Designing a minibinder against a uL6 ribosomal protein domain

The binder covers a patch of beta strands and adjoining loops on a eukaryotic protein containing the alpha-beta domain of large ribosomal subunit protein uL6. This surface mixes hydrophobic side chains, exposed backbone and several lysines. All structures and binding outcomes here come from computation rather than measurement.

Target sequence: MKYIHSQELLEIPEGVKVAIKSRVVTVEGPRGKLVKDLSHLAVNFTVPKKNTISIEIHHGVRKNVATLRTVRTIINNLIIGVTKGFKYKMRYVYAHFPINVNVSKSAETDLFEVEIRNFVGEKLVRRVVMQPGVEVDVSTAQKDELVLSGNDLQNVSQSAADIQQICRVRNKDIRKFLDGLYVSEKGNIVQDE

Starting binder, 63 residues: GKRALSEIFNTEELEELIQQLIEEAGDGDGDDEDIEEILSYIAFLLDILEDDDDDNILVIFNN

The binder's second strand pairs with the target backbone from Gly15 to Ile20. Its second helix lies across target Lys17, Ala19 and Thr26, and its first strand reaches target Thr46, Val47, Lys50 and Asn51. Mutations always refer to the binder. Each variant is made from, and compared with, the baseline: the best design so far.

Variant 1. Does E7D/I48E/D53G/D55R hurt predicted binding? Result: Yes, severely, and the baseline stays. The variant has no reliable modelled pose, so only the old contacts offer clues. Binder Ile48 rests on target Ala19 and Thr26, while the other mutated residues make little or no contact. Placing a charge against that small, largely nonpolar patch is a plausible cause, though the mutations are not tested separately.

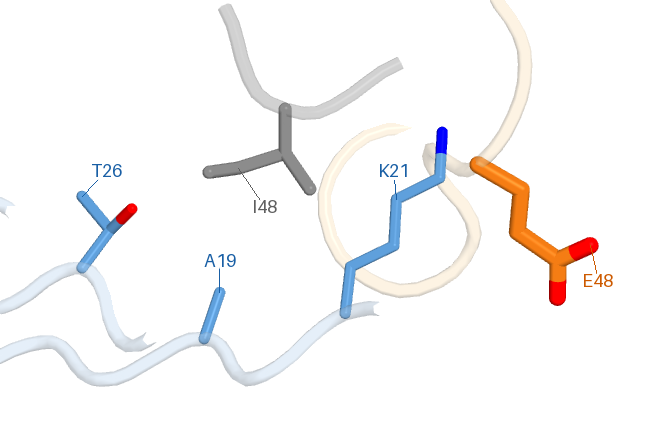
I48E is overlaid on the earlier pose near target Ala19, Lys21 and Thr26, with the old side chain gray, the new one orange and target residues blue. These views use one predicted model apiece and draw its polar contacts as dashes; a bond that most other predictions lack is treated as absent in the text.

Variant 2. Is A4F/S6G/L58F likely to gain or lose affinity? Result: It is predicted to lose a great deal and is set aside. No dependable pose emerges. In the baseline, binder Leu58 nestles among target Ile20, Phe45, Thr46, Val47 and Ile53, where a rigid ring may fit poorly. Glycine also removes the hydroxyl of binder Ser6, a residue that hydrogen-bonds to target Asn51, and may loosen the first strand.

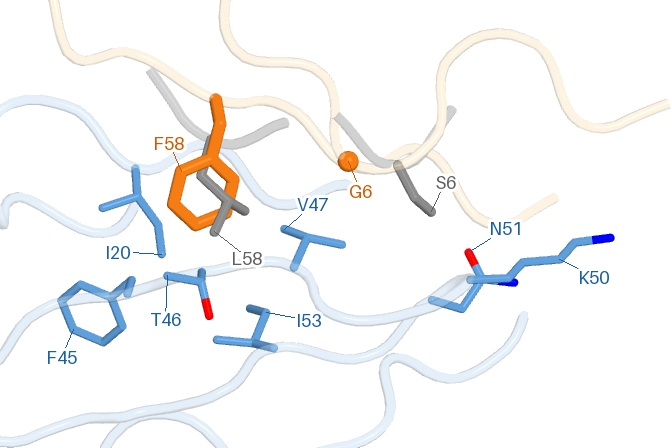
L58F and S6G are shown with target Ile20, Phe45, Val47, Lys50, Asn51 and Ile53.

Variant 3. Does F44M/D53N/I57A tend to improve or spoil modelled binding? Result: It seems to do neither, so the baseline stands. Binder Met44 keeps phenylalanine's contacts with target Lys17, Val18, Ala19 and Thr26 but misses Glu28, and binder Ile48 slips off target Thr26. Binder Ala57 still touches target Lys21, while binder Asn53 gains hydrogen bonds to target Lys21 and Ser22. Binder Asp51 and Asp55 also engage that lysine, so gains in the loop may offset thinner packing by the helix.

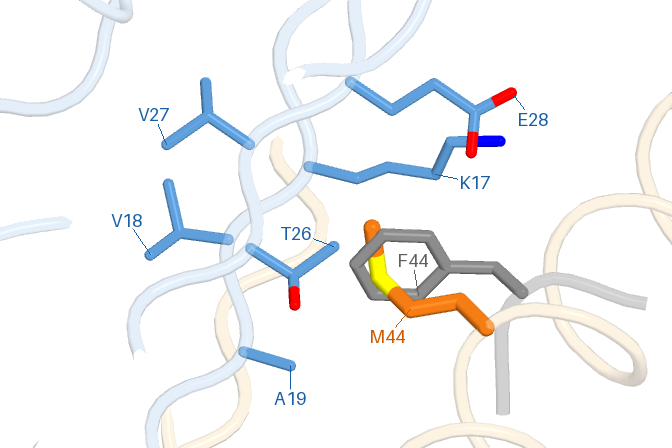
F44M is shown against target Lys17, Val18, Ala19, Thr26 and Glu28.

Variant 4. Would dropping D53S/I60T/N62A mean missing a better binder? Result: No, predicted binding declines sharply, and it is dropped. The variant cannot be placed on the target with confidence. Binder Ile60 ordinarily sits against target Ile12, Asn51 and Ile53, a mostly hydrophobic site that a smaller, polar threonine may serve badly. Alanine also removes the amide of binder Asn62, which lies along target Ile12 to Glu14, so the cause remains open.

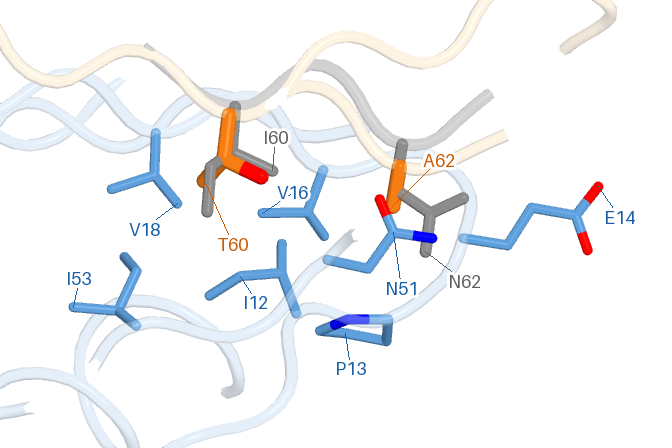
N62A and I60T are shown near target Ile12, Pro13, Glu14, Val18, Asn51 and Ile53.

Variant 5. Is D47E/N56P/N62A a better binder, a worse one or equivalent? Result: It is predicted to be better and becomes the baseline. Binder Glu47 preserves the salt bridge to target Lys33, and binder Pro56 only grazes the target. Binder Ala62 gives up asparagine's side-chain contacts but touches target Ile12 and keeps its backbone hydrogen bonds to target Gly15 and Val16. The contacts do not clearly explain the gain, although proline may stiffen the loop. Since N62A is tolerated here, it seems unlikely to account for variant 4 alone.

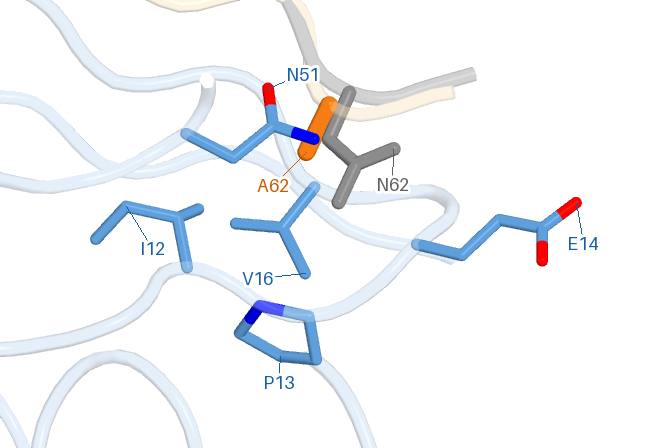
N62A is shown beside target Ile12, Pro13, Glu14, Val16 and Asn51.

Variant 6. Would S6T/F44L/E47D/I57Q be preferred over the baseline? Result: No, the baseline is expected to bind far better and is kept. The modelled pose is too uncertain to read. Binder Phe44 spans target Lys17, Val18, Ala19, Thr26 and Glu28, and a short, branched leucine may cover less than phenylalanine or methionine. E47D is a weaker suspect, because aspartate reaches target Lys33 in the starting design.

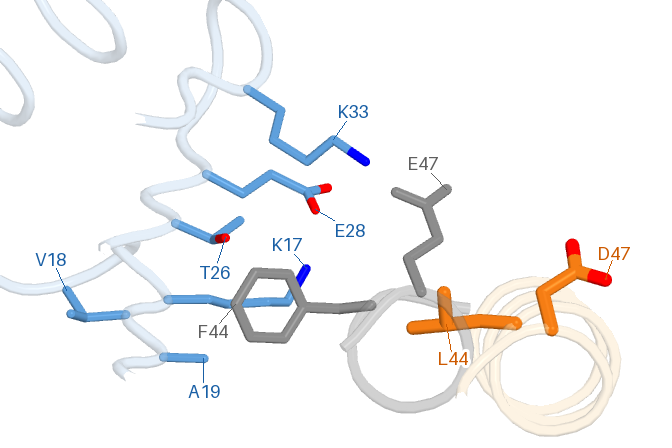
F44L and E47D are overlaid on the earlier pose near target Lys17, Ala19, Thr26, Glu28 and Lys33.

Variant 7. Does S6W/D55H/V59I hurt computed binding? Result: Yes, badly, and it is not carried forward. No credible pose is found. Tryptophan may crowd the spot where binder Ser6 meets target Lys50 and Asn51. Histidine replaces binder Asp55, which touches target Lys21 and hydrogen-bonds to target Ser22, whereas binder Val59 has little contact to lose.

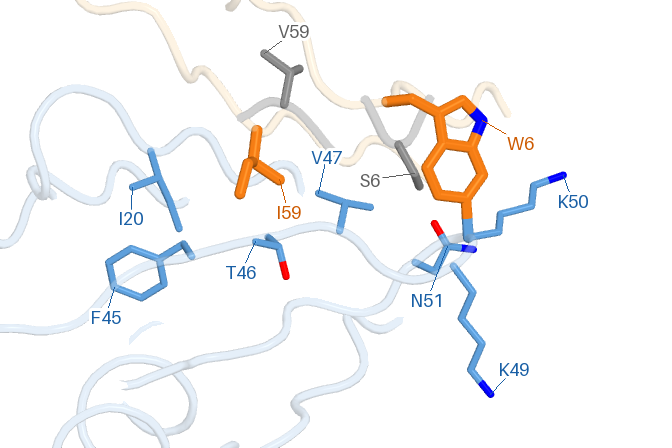
S6W and V59I are shown with target Ile20, Phe45, Val47, Lys49, Lys50 and Asn51.

Variant 8. Should S6M/Y41E/E47D gain or lose affinity? Result: A loss is predicted, leaving the baseline unchanged. Binder Met6 lies against target Val47, Lys49 and Lys50 but forfeits the hydrogen bonds to target Asn51. Binder Ile8, Leu58 and Ile60 each lose some packing, suggesting that the strands sit less snugly. Binder Glu41 scarcely reaches target Lys17, on which tyrosine rested. The salt bridge from binder position 47 survives, and new ones to target Lys17 and Lys21 apparently fail to compensate.

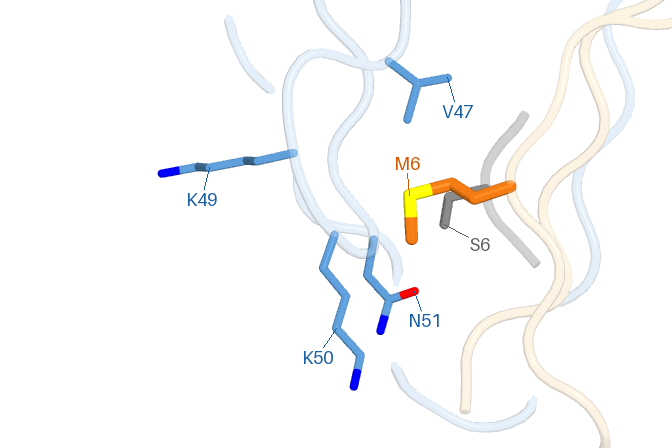
S6M is shown among target Val47, Lys49, Lys50 and Asn51.

Variant 9. Does E50K/D53S/I60V/A62P improve or spoil binding in the model? Result: It spoils it greatly, and the baseline holds. Proline has no backbone NH to donate, and binder Pro62 loses the pairing with target Gly15 and Val16. Binder Val60 stays paired with target Val18 but no longer reaches target Ile12, and binder Ser6 and Ile8 lose contacts too. Binder Lys50 makes no lasting contact, while binder Ser53 gains a backbone hydrogen bond to target Lys21. Fraying at the end of the second strand is a likely explanation.

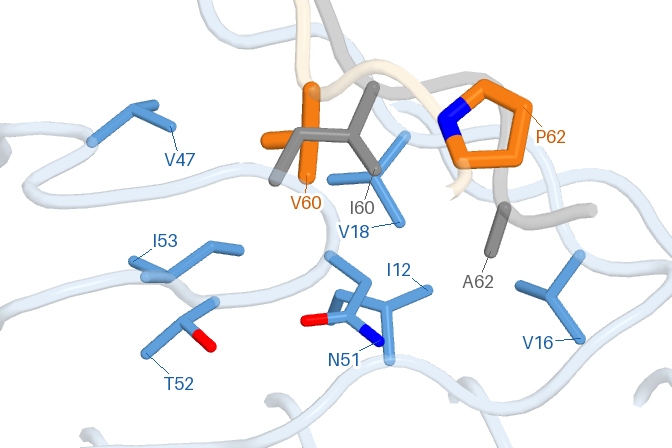
I60V and A62P are shown near target Ile12, Val16, Val18, Asn51 and Ile53.

Variant 10. Would leaving out A4S/Y41N/D53S mean missing a better binder? Result: Yes, it is predicted to bind better and becomes the baseline. Binder Asn41 hydrogen-bonds to target Lys17, replacing tyrosine's packing with a polar interaction suited to lysine's tip. Binder Ser53 adds a backbone hydrogen bond to target Lys21, although binder Asp55 stops resting on that lysine. Binder Ser4 remains peripheral. Either new bond could help, and the tolerance of D53S here turns suspicion in variant 4 toward I60T.

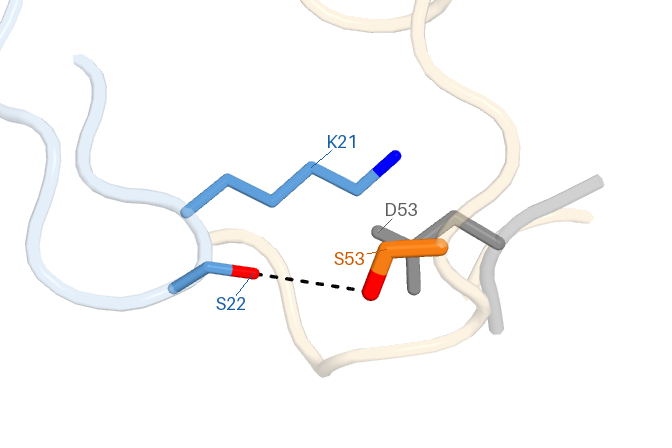
D53S is shown beside target Lys21 and Ser22.

Variant 11. How does E7Q/E47L/D51S compare: better, worse or equivalent? Result: It is computed to be a worse binder and is not kept. Binder Glu47 and Asp51 form salt bridges with target Lys33 and Lys21 respectively, but their neutral replacements only brush those lysines. Binder position 7 stays marginal. Lost charge pairing is the simplest reading, though neither bridge is tested alone.

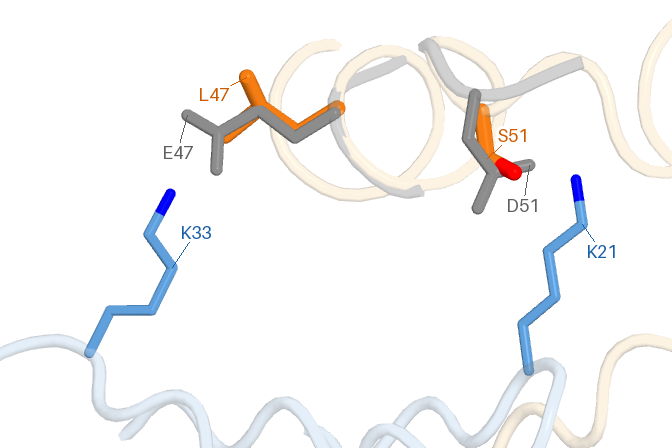
D51S and E47L are shown with target Lys21 and Lys33.

Variant 12. Is E47K/I48F/A62D/N63D preferable to the baseline for engaging the target? Result: No, its predicted binding is far weaker, so the baseline remains. Binder Lys47 puts a positive charge beside target Lys33, probably turning attraction into repulsion. Binder Asp62 hydrogen-bonds to target Asn51 but abandons the backbone pairing with target Gly15 and Val16. Binder Phe48 retains isoleucine's packing partners and binder Asp63 makes little contact, so these look less responsible.

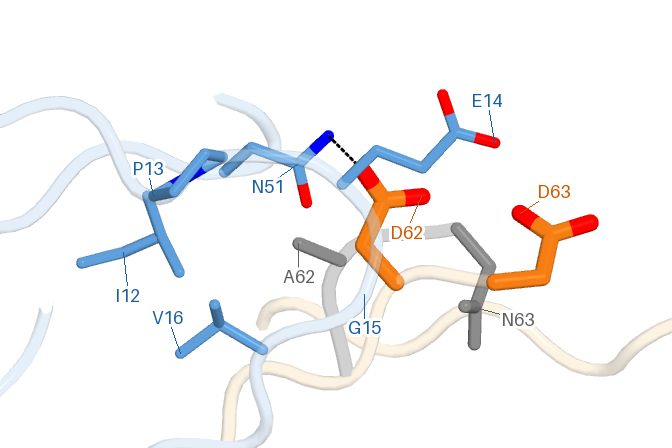
A62D and N63D are shown along target Ile12 to Val16 and Asn51.

Variant 13. Does E7K/I22V/L46R/D52P hurt predicted binding? Result: No, it helps, and this variant becomes the baseline. Binder Lys7 only skims target Val47, as glutamate did, and binder Val22, Arg46 and Pro52 have no persistent target contacts. The contacts therefore do not explain the gain. A stiffer loop or better charge balance within this acidic binder is possible.

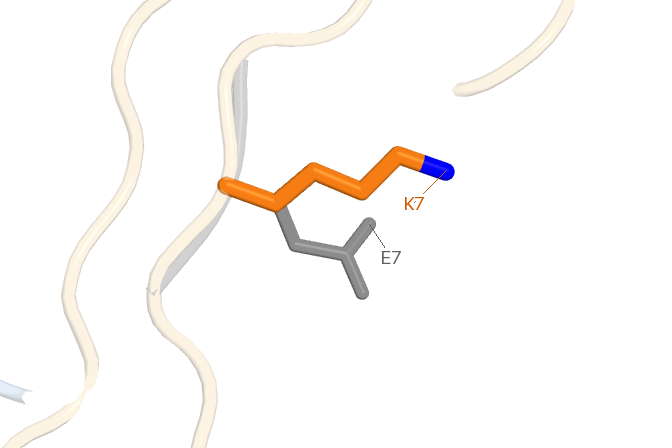
E7K is shown with no target residue close enough to be drawn.

Variant 14. Is S6T/E37D/D55S/F61H likely to gain or lose affinity? Result: It is expected to lose affinity and is passed over. Binder Thr6 keeps the hydrogen bonds to target Asn51, binder Ser55 still bonds to target Ser22, and binder His61 still lies on target Lys17. Binder Asp37 loses only a glancing contact. Binder Thr6 and Ile60 now touch target Val47, while binder Ile8 leaves target Thr46. This hints at shifted strands, but the contacts give no clear cause.

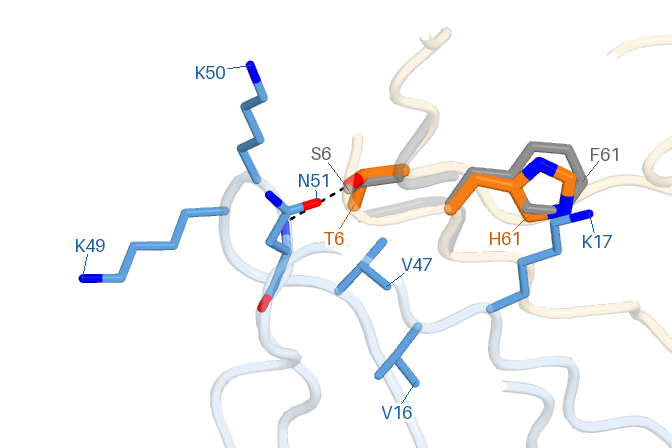
S6T and F61H are shown near target Lys17, Val47, Lys50 and Asn51.

Variant 15. Does L5M/F44L/L58A tend to improve or spoil modelled binding? Result: It tends to spoil it, and the baseline is retained. Binder Ala58 keeps its backbone pairing with target Ile20 but loses all of leucine's side-chain packing. Binder Leu44 reaches only target Lys17, and binder Ile48 loses target Thr26. Binder Met5 has no regular contact. Binder Ile60 picks up target Val47 and Thr52, which apparently cannot make up for two poorly filled sites.

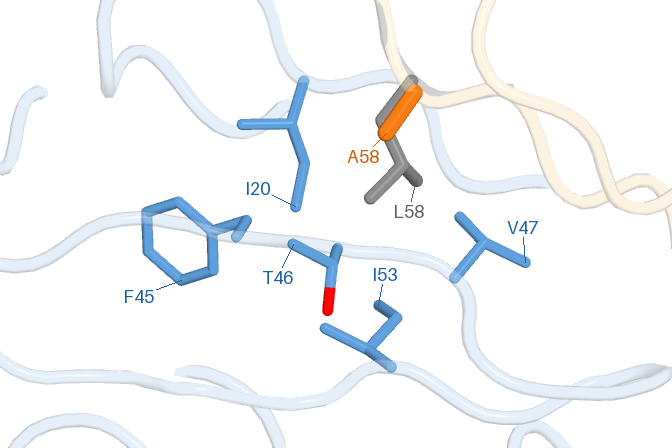
L58A is shown among target Ile20, Phe45, Thr46, Val47 and Ile53.

The best design overall is variant 13, which carries A4S/E7K/I22V/Y41N/L46R/D47E/D52P/D53S/N56P/N62A. It is predicted to bind far better than the starting design, with a confidently modelled interface.

Final binder: GKRSLSKIFNTEELEELIQQLVEEAGDGDGDDEDIEEILSNIAFLREILEDPSDDPILVIFAN

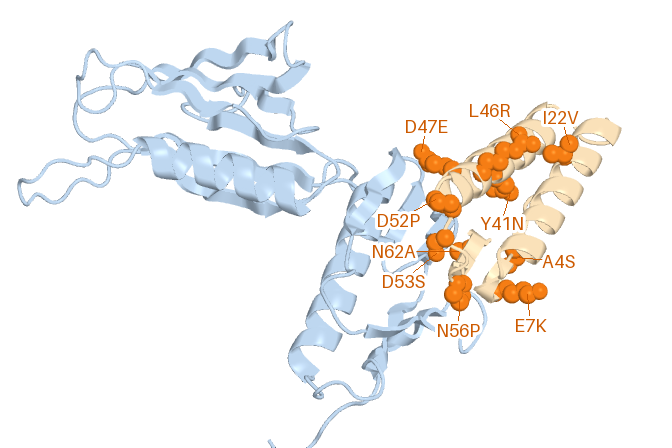
The final complex is shown with the target pale blue, the binder pale orange and side chains that differ from the start as orange spheres.

Because every variant combines mutations, preferences at single positions are inferences. The predictions favor an unbroken binder strand in which positions 58, 60 and 62 pair with the backbone of target Ile20, Val18 and Gly15/Val16 respectively. They favor leucine at binder position 58 and isoleucine at 60 to fill the hydrophobic surface around target Ile12, Ile20, Phe45 and Ile53. Alanine suffices at binder position 62, whereas proline and aspartate accompany lost pairing.

On the binder helix, the predictions favor a broad or long hydrophobic side chain at 44, phenylalanine or possibly methionine, and a nonpolar one at 48 over target Ala19 and Thr26. Around this core they favor a small serine at binder position 6 for target Asn51, an acid at 47 for target Lys33, hydrogen-bond partners at 40 and 41 for target Lys17, and Asp51 and Ser53 in the binder loop beside target Lys21. They argue against bulk at binder position 6, leucine at 44, a much smaller or bulkier residue at 58, a smaller one at 60, a charge at 48 and a positive residue facing target Lys33.